# A nanobody against the arginine-bearing helix of a VapC toxin

An arginine on a helix is the landmark of this site, offering a positive charge at its tip and a long stem for other side chains to lie against. It belongs to a VapC family toxin from a Burkholderiales type II toxin-antitoxin system, and the binder is a 114-residue nanobody. All structures and binding effects here come from computation, and none has been measured.

Target: MIYVDTSAWIALQLHEAKTEAVQAWVEARGMTGLACAEWVKTEYASALSIKRRRGDIDDNHFERAHRAFGKICVAGPTWLSVETPDFFEAARLCADPATKMRAGDALHLAVAMRCQCTEFLSLDMVLNDNAKRLGLGAITL

Starting nanobody: DVQLQESGGGLVQAGGSLRLSCAASGSLVSMYLVGWWRQAPGKEREFVARILSNGGILLADSVKGRFTISIDSAENTLALQMNRLKPEDTAVYYCFAHDYRDYWGQGTQVTVSS

Numbering is sequential along each chain, without an antibody scheme. The arginine is the target's Arg92, which the nanobody meets with its CDR1 and CDR3 loops. Nearby, the target offers hydrophobic Leu93, Met113 and Leu134, and charged Glu89 and Arg133. Each round makes substitutions in the running best, initially the starting nanobody.

## Around Arg92 and Leu134

Round 1. Is it true that Y32E + F96L + Y100I leaves binding unaffected?

Result: No, predicted binding drops sharply, and the model cannot place the variant reliably. The binder's Tyr32 had rested against the target's Glu89, Arg92 and Leu93, and its Tyr100 against Arg92 and Ala95, while its Phe96 only grazed Arg133. Glutamate at 32 may repel Glu89, though the three effects cannot be separated.

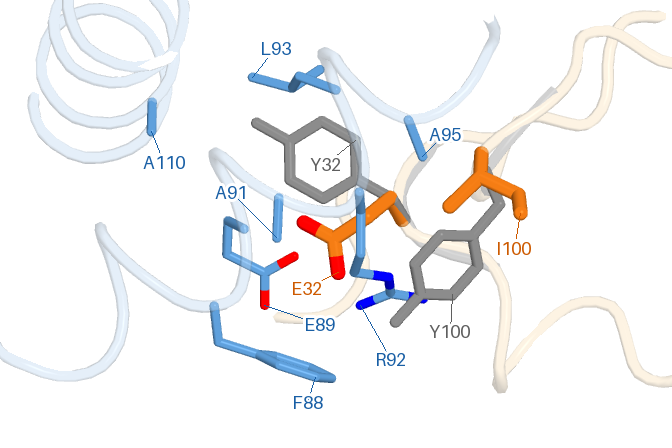
Y100I and Y32E overlaid on the earlier pose near target Glu89, Arg92 and Ala95, with old side chains gray, new ones orange and target residues blue. Throughout, dashed lines are the polar contacts of just the one model drawn; only those that persist from model to model count as bonds in the text.

Round 2. Which direction does binding move with Y32D + L33K + S53Y?

Result: Steeply downward in the prediction, with no trustworthy pose. Another acid goes in near the target's Glu89, and charged lysine replaces the leucine that lay against its Leu134. Either could be costly, as could a bulky ring at binder position 53, where serine just brushed Glu89 and Arg92.

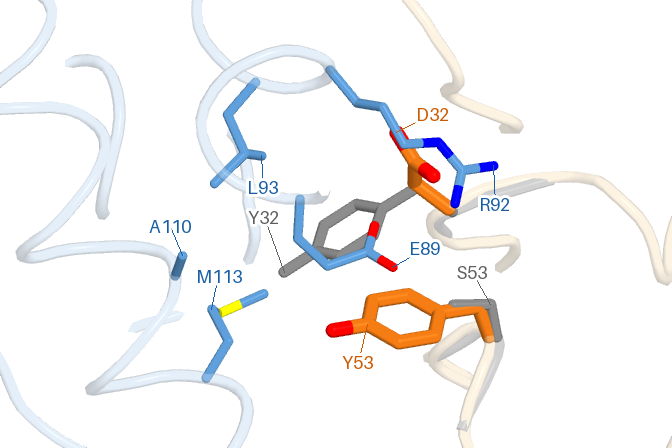
Y32D and S53Y overlaid on the earlier pose, near target Glu89, Arg92 and Leu93.

Round 3. Does M31Q + D102E hurt or help binding?

Result: It hurts predicted binding badly, and the pose becomes uncertain. The binder's Met31 hardly reached the target's Arg92, but its Asp102 formed a salt bridge with Arg133. Glutamate keeps the charge and adds a carbon, so that pairing may be sensitive to length.

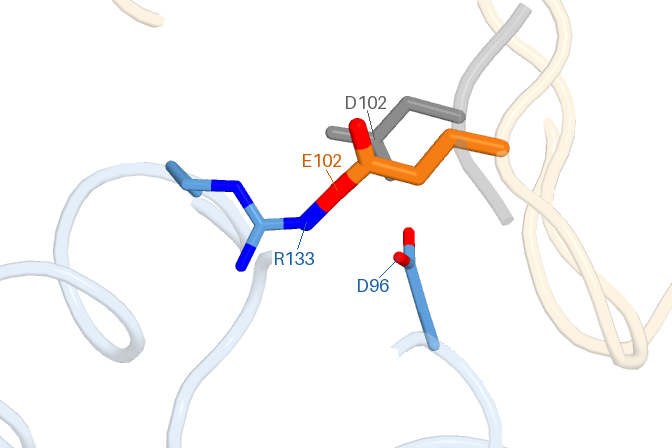
D102E beside target Asp96 and Arg133.

Round 4. Would L33F + R50N + N54D leave binding unchanged?

Result: No, computed binding falls a long way, and no dependable pose emerges. Phenylalanine may be too large for the space the binder's Leu33 filled beside the target's Leu134. The other substitutions, at lightly engaged positions, make CDR2 more negative and could also contribute.

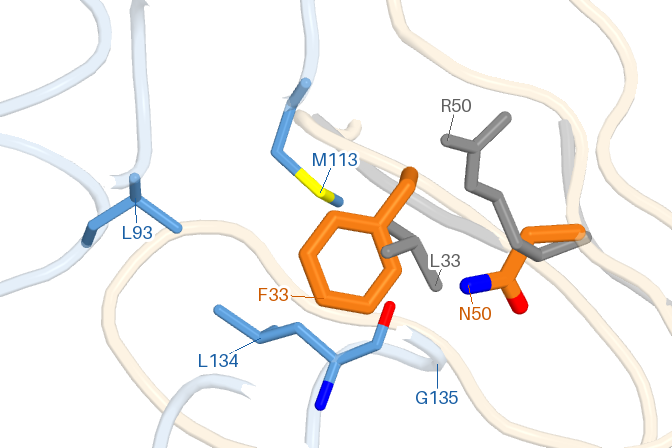
L33F and R50N overlaid on the earlier pose, near target Met113, Leu134 and Gly135.

## CDR3 and the target's arginines

Round 5. Which way does binding go with D99F + Y100W?

Result: Far downward, by prediction, without a reliable pose. Phenylalanine cannot replace the salt bridge from the binder's Asp99 to the target's Arg92. Tryptophan may also crowd the spot beside Arg92 and Ala95 that held tyrosine.

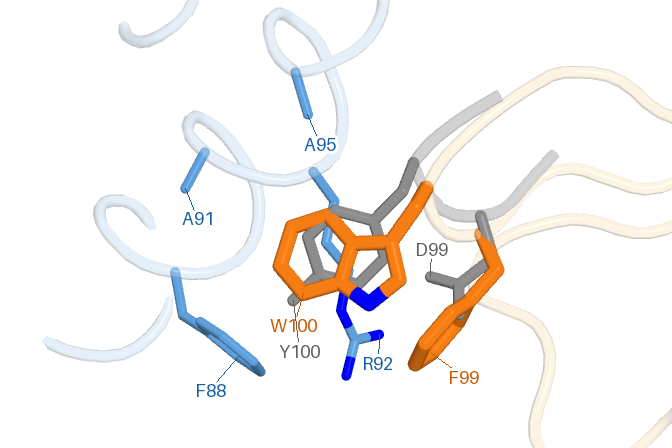
Y100W and D99F near target Phe88, Arg92 and Ala95.

Round 6. Is G56A + H98Q a help or a hindrance to binding?

Result: A severe hindrance in the model, which cannot settle on a pose. The binder's Gly56 only skimmed the target's Gln116, whereas its His98 hydrogen-bonded to the Arg92 backbone. Flexible glutamine may hold that bond less well than a rigid ring.

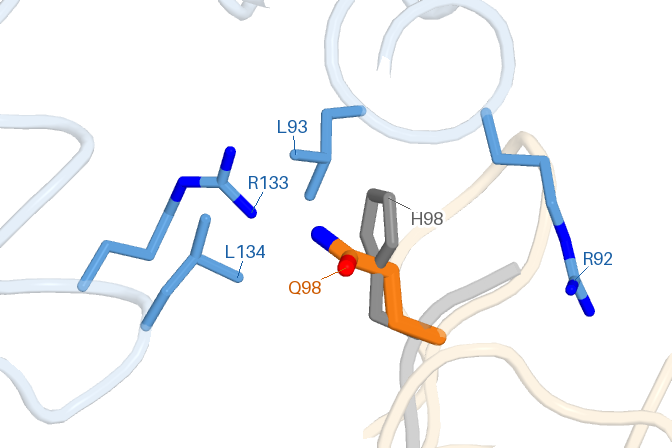
H98Q overlaid on the earlier pose, among target Arg92, Leu93, Arg133 and Leu134.

Round 7. Is it true that binding is indifferent to S30N + D102Q?

Result: No, predicted binding drops, and the placement is doubtful. The binder's Ser30 reached the target's Arg92 through a backbone hydrogen bond, which asparagine could in principle keep. Neutral glutamine cannot form a salt bridge with Arg133, making D102Q the likelier cause.

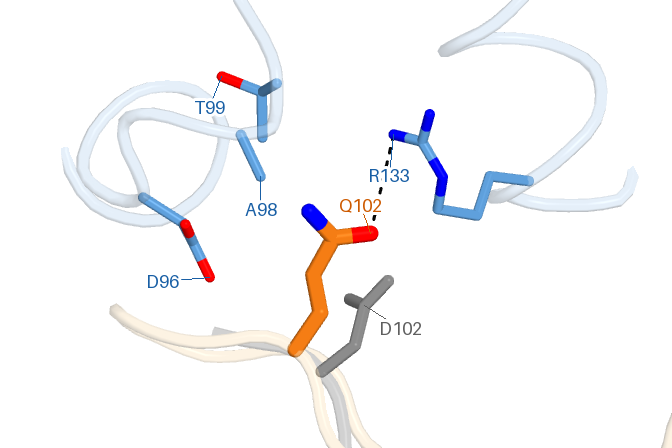
D102Q near target Asp96, Thr99 and Arg133.

Round 8. Where does binding move with M31I + D99E?

Result: Nowhere; predicted binding stays about flat. The binder's Ile31 makes no lasting contact, while Glu99 keeps the salt bridge to the target's Arg92 and also lies against it. This pairing apparently tolerates a longer acid. The starting nanobody remains the running best.

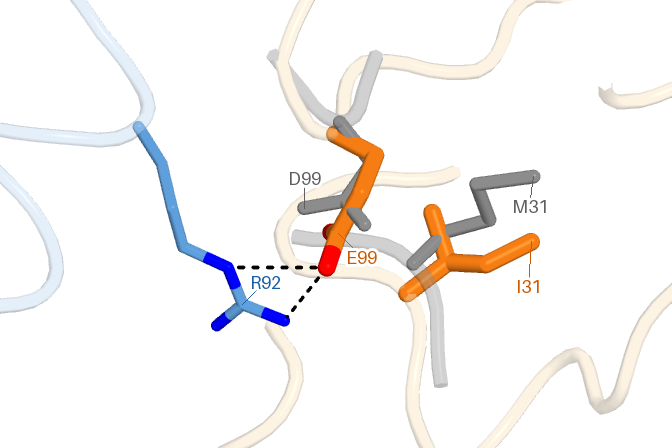
D99E and M31I beside target Arg92.

## CDR2 and the two flanks of the site

Round 9. Does S53G + L58M + Y100T hurt or help?

Result: It helps predicted binding, and all three substitutions carry forward. The binder's Met58 settles against the target's Gln116 and Thr118, where leucine had only faint contacts. Gly53 makes no steady contact, yet Arg50 and the Ile57 backbone now hydrogen-bond to Gln116. The binder's Tyr32 trades Arg92 for Met113.

Thr100 keeps the contact with the target's Ala95 but loses Arg92 and a backbone bond to Asp96. A better-seated CDR2 may outweigh those losses.

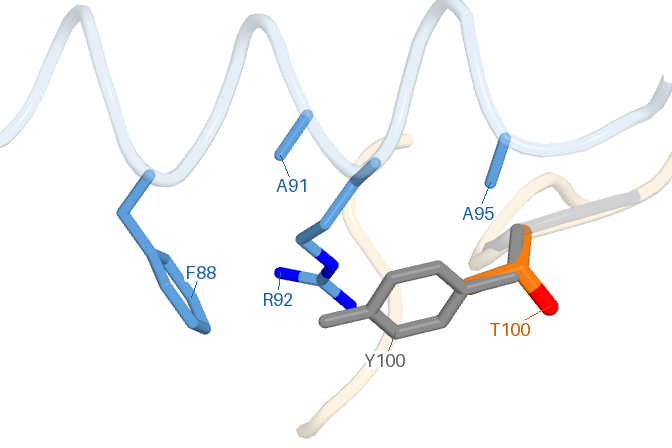
Y100T near target Phe88, Arg92 and Ala95.

Round 10. Would binding be unaffected by S30M + N54M + D102Q?

Result: No, it is predicted to fall heavily, with no credible pose. Methionines replace the binder's Ser30, by the target's Arg92, and Asn54, at the fringe of Arg114. D102Q again removes the charge facing Arg133, a plausible cause shared with round 7.

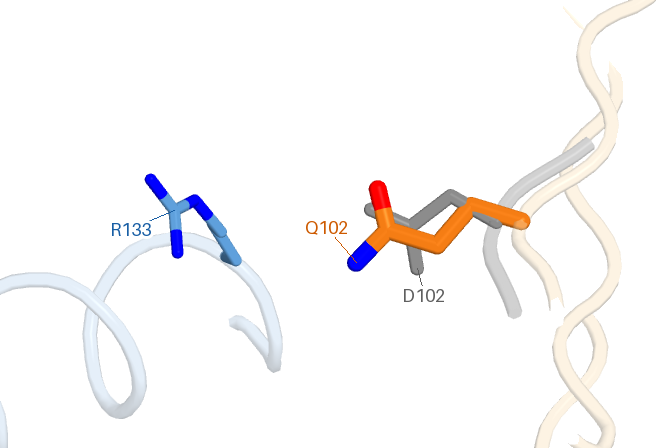
D102Q beside target Arg133.

Round 11. Which direction does Y32Q + F96E + D99Y take binding?

Result: Sharply downward in the model, and the pose is unresolved. The binder gives up Tyr32's ring against the target's Glu89, Leu93 and Met113, and loses Asp99, now only loosely near Arg92. Swapping its Phe96 for an acid could also disturb the base of CDR3. The blame cannot be apportioned.

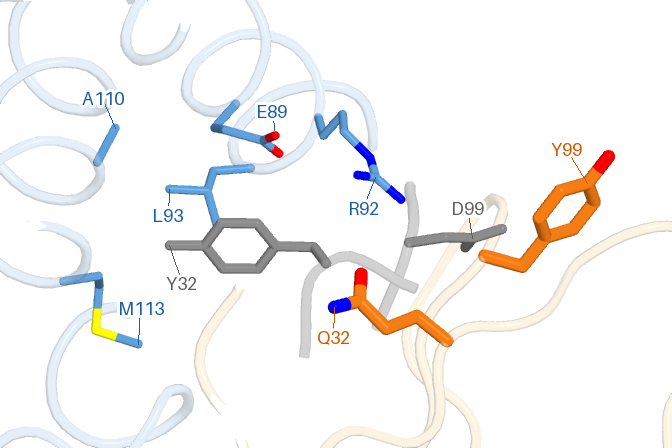
Y32Q and D99Y overlaid on the earlier pose, near target Glu89, Arg92 and Met113.

Round 12. Is binding helped or hurt by N54E + H98F?

Result: Hurt, according to the prediction. The binder's Phe98 lies against the target's Arg92 and Leu93 but cannot make histidine's hydrogen bond, and Glu54 finds no steady partner. Its Arg50 replaces Tyr32 against Met113, and the hydrogen bonds to Gln116 disappear. The new packing seemingly does not repay the lost polar contacts.

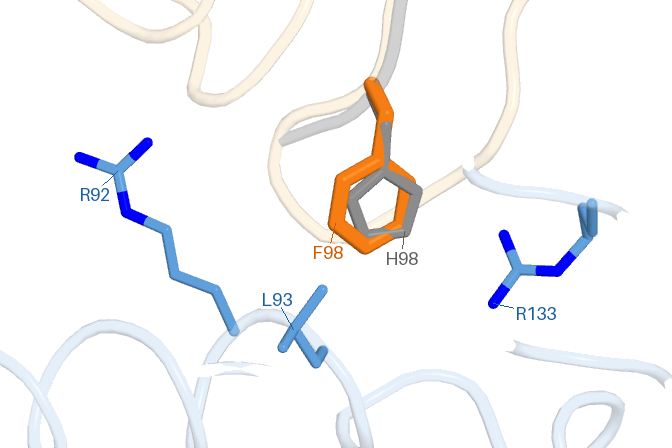
H98F among target Arg92, Leu93 and Arg133.

Round 13. Is it true that G56P + F96L + D99K makes no difference to binding?

Result: No, expected binding plunges, and the variant cannot be placed with confidence. Lysine at binder position 99 puts a positive charge near the target's Arg92, and proline may distort the CDR2 turn by Gln116. F96L shrinks a residue at the base of CDR3, as in round 1.

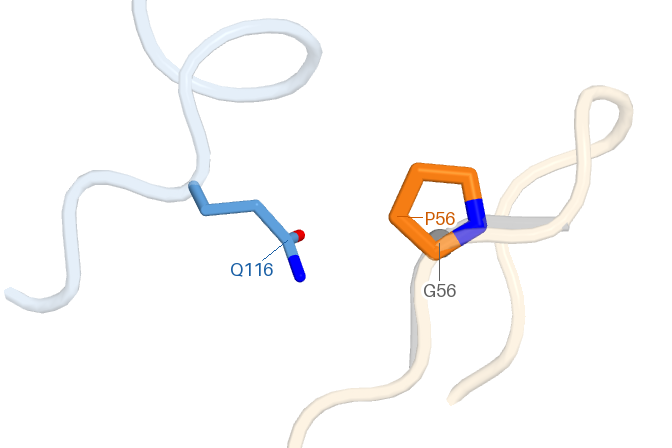
G56P overlaid on the earlier pose beside target Gln116.

Round 14. Which way does binding move with G56A + M58R + T100F?

Result: Upward in the prediction, making this the running best. The binder's Phe100 nestles against the target's Phe88, Arg92 and Ala95, with backbone-to-backbone bonds to Arg92 and Asp96. Tyr32 regains Arg92, and His98 reaches Leu93.

The binder's Arg58 gives up methionine's packing for a hydrogen bond to the target's Gly135 backbone, while Arg50 and Ile57 lose their bonds to Gln116. Ala56 remains peripheral. The snug ring probably contributes, and alanine's presence here shifts suspicion in round 6 toward H98Q.

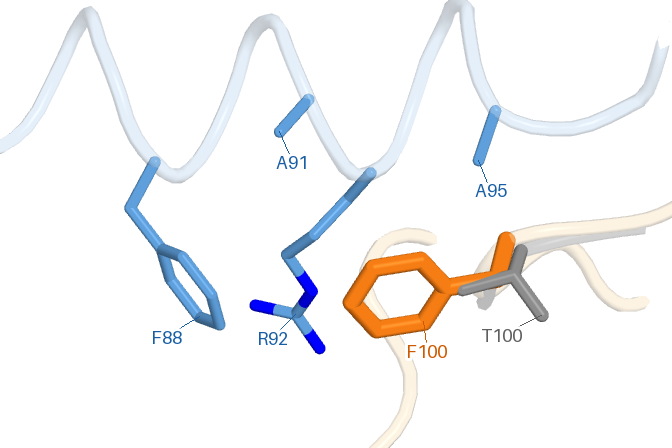
T100F near target Phe88, Arg92 and Ala95.

## From the Glu89 helix to the Gly135 loop

Round 15. Does Y32Q + L33I help or hurt binding?

Result: It helps predicted binding greatly, and both substitutions are kept. The binder's Gln32 retains tyrosine's contacts with the target's Arg92, Leu93 and Met113, and adds hydrogen bonds to Glu89's side chain and backbone. Its amide can donate these bonds, which the charged acids tried earlier cannot. Ile33 fits against Met113 and Leu134, which leucine had come to touch only lightly.

In the binder's CDR2, Arg50 and Asn54 gain bonds to the target's Gly135 and Met113 backbones, and Ala56 meets Gln116, although His98 in CDR3 leaves Leu93. Y32Q also appeared in round 11, so its value apparently depends on its companions.

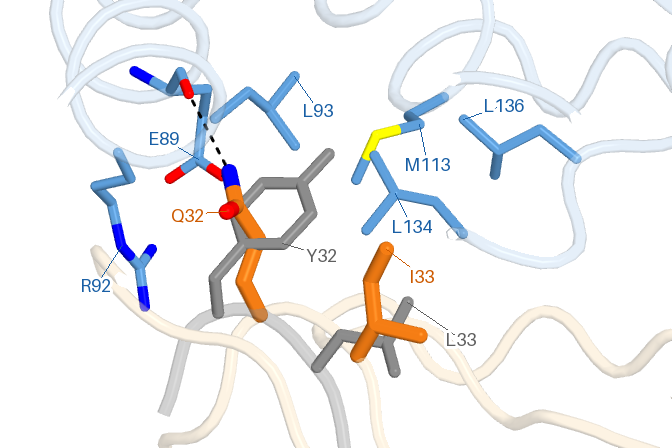
Y32Q and L33I among target Glu89, Arg92, Leu93, Met113 and Leu134.

Round 16. Would D99A + F100L leave binding where it is?

Result: No, modelled binding drops steeply. The binder's Ala99 cannot form the salt bridge to the target's Arg92. Leu100 keeps side-chain contact with Arg92 and the backbone bond to Asp96, but loses Phe88, Ala95 and the backbone bond to Arg92. Gln32 also slips off Met113. Lost charge and lost packing probably both matter.

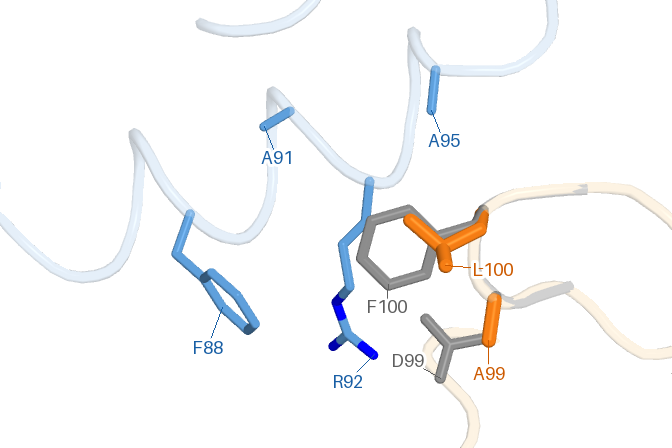
F100L and D99A near target Phe88, Arg92 and Ala95.

Round 17. In which direction does N54I + R58Y + R101F move binding?

Result: Strongly downward, the prediction says. The binder's Ile54 contacts the target's Arg114 but forfeits the bond to Met113's backbone. Arg58 had by now bonded to the Thr118 backbone and lain against Gly137, whereas tyrosine only skims Thr118 and Gly135. Phe101 still touches Asp96, but Phe100 loses its backbone bond there. The lost hydrogen bonds plausibly explain the fall.

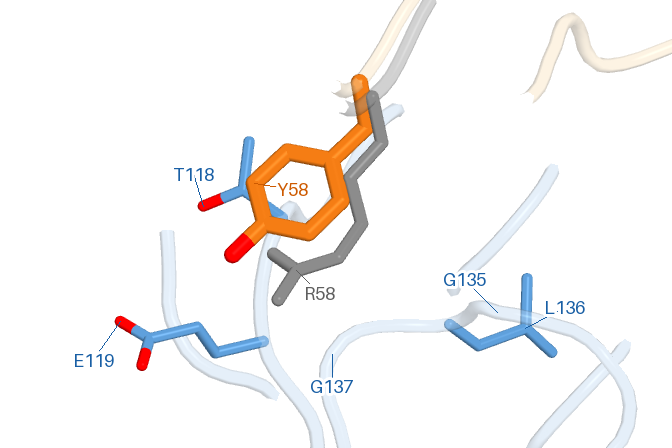
R58Y near target Thr118, Gly135 and Gly137.

## What this target wants

The overall best is the round 15 design, which differs from the start by Y32Q + L33I + S53G + G56A + L58R + Y100F. It is predicted to bind far better, with a confidently modelled interface.

Final nanobody: DVQLQESGGGLVQAGGSLRLSCAASGSLVSMQIVGWWRQAPGKEREFVARILGNGAIRLADSVKGRFTISIDSAENTLALQMNRLKPEDTAVYYCFAHDFRDYWGQGTQVTVSS

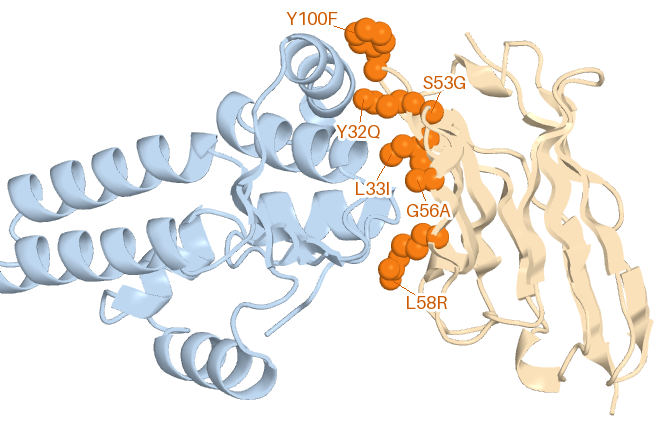
The final complex, with the target pale blue, the binder pale orange and side chains that differ from the start as orange spheres.

Because substitutions came in groups, individual preferences are inferences. The predictions favor surrounding the target's Arg92 with an acid at binder position 99, histidine at 98 and phenylalanine at 100, which also reaches Phe88 and Ala95. They favor aspartate at 102 opposite Arg133, and glutamine at 32 with isoleucine at 33, combining hydrogen bonds to Glu89 with packing against Met113 and Leu134. In CDR2, they favor side chains that can bond to the target's backbone: arginine at 50 and 58, and asparagine at 54.

The predictions discourage acids at binder position 32, lysine or a bulky ring at 33, loss of the negative charge at 99, and replacement of Phe96, His98 or Asp102. Every variant with one of those changes has weaker predicted binding than the design it came from.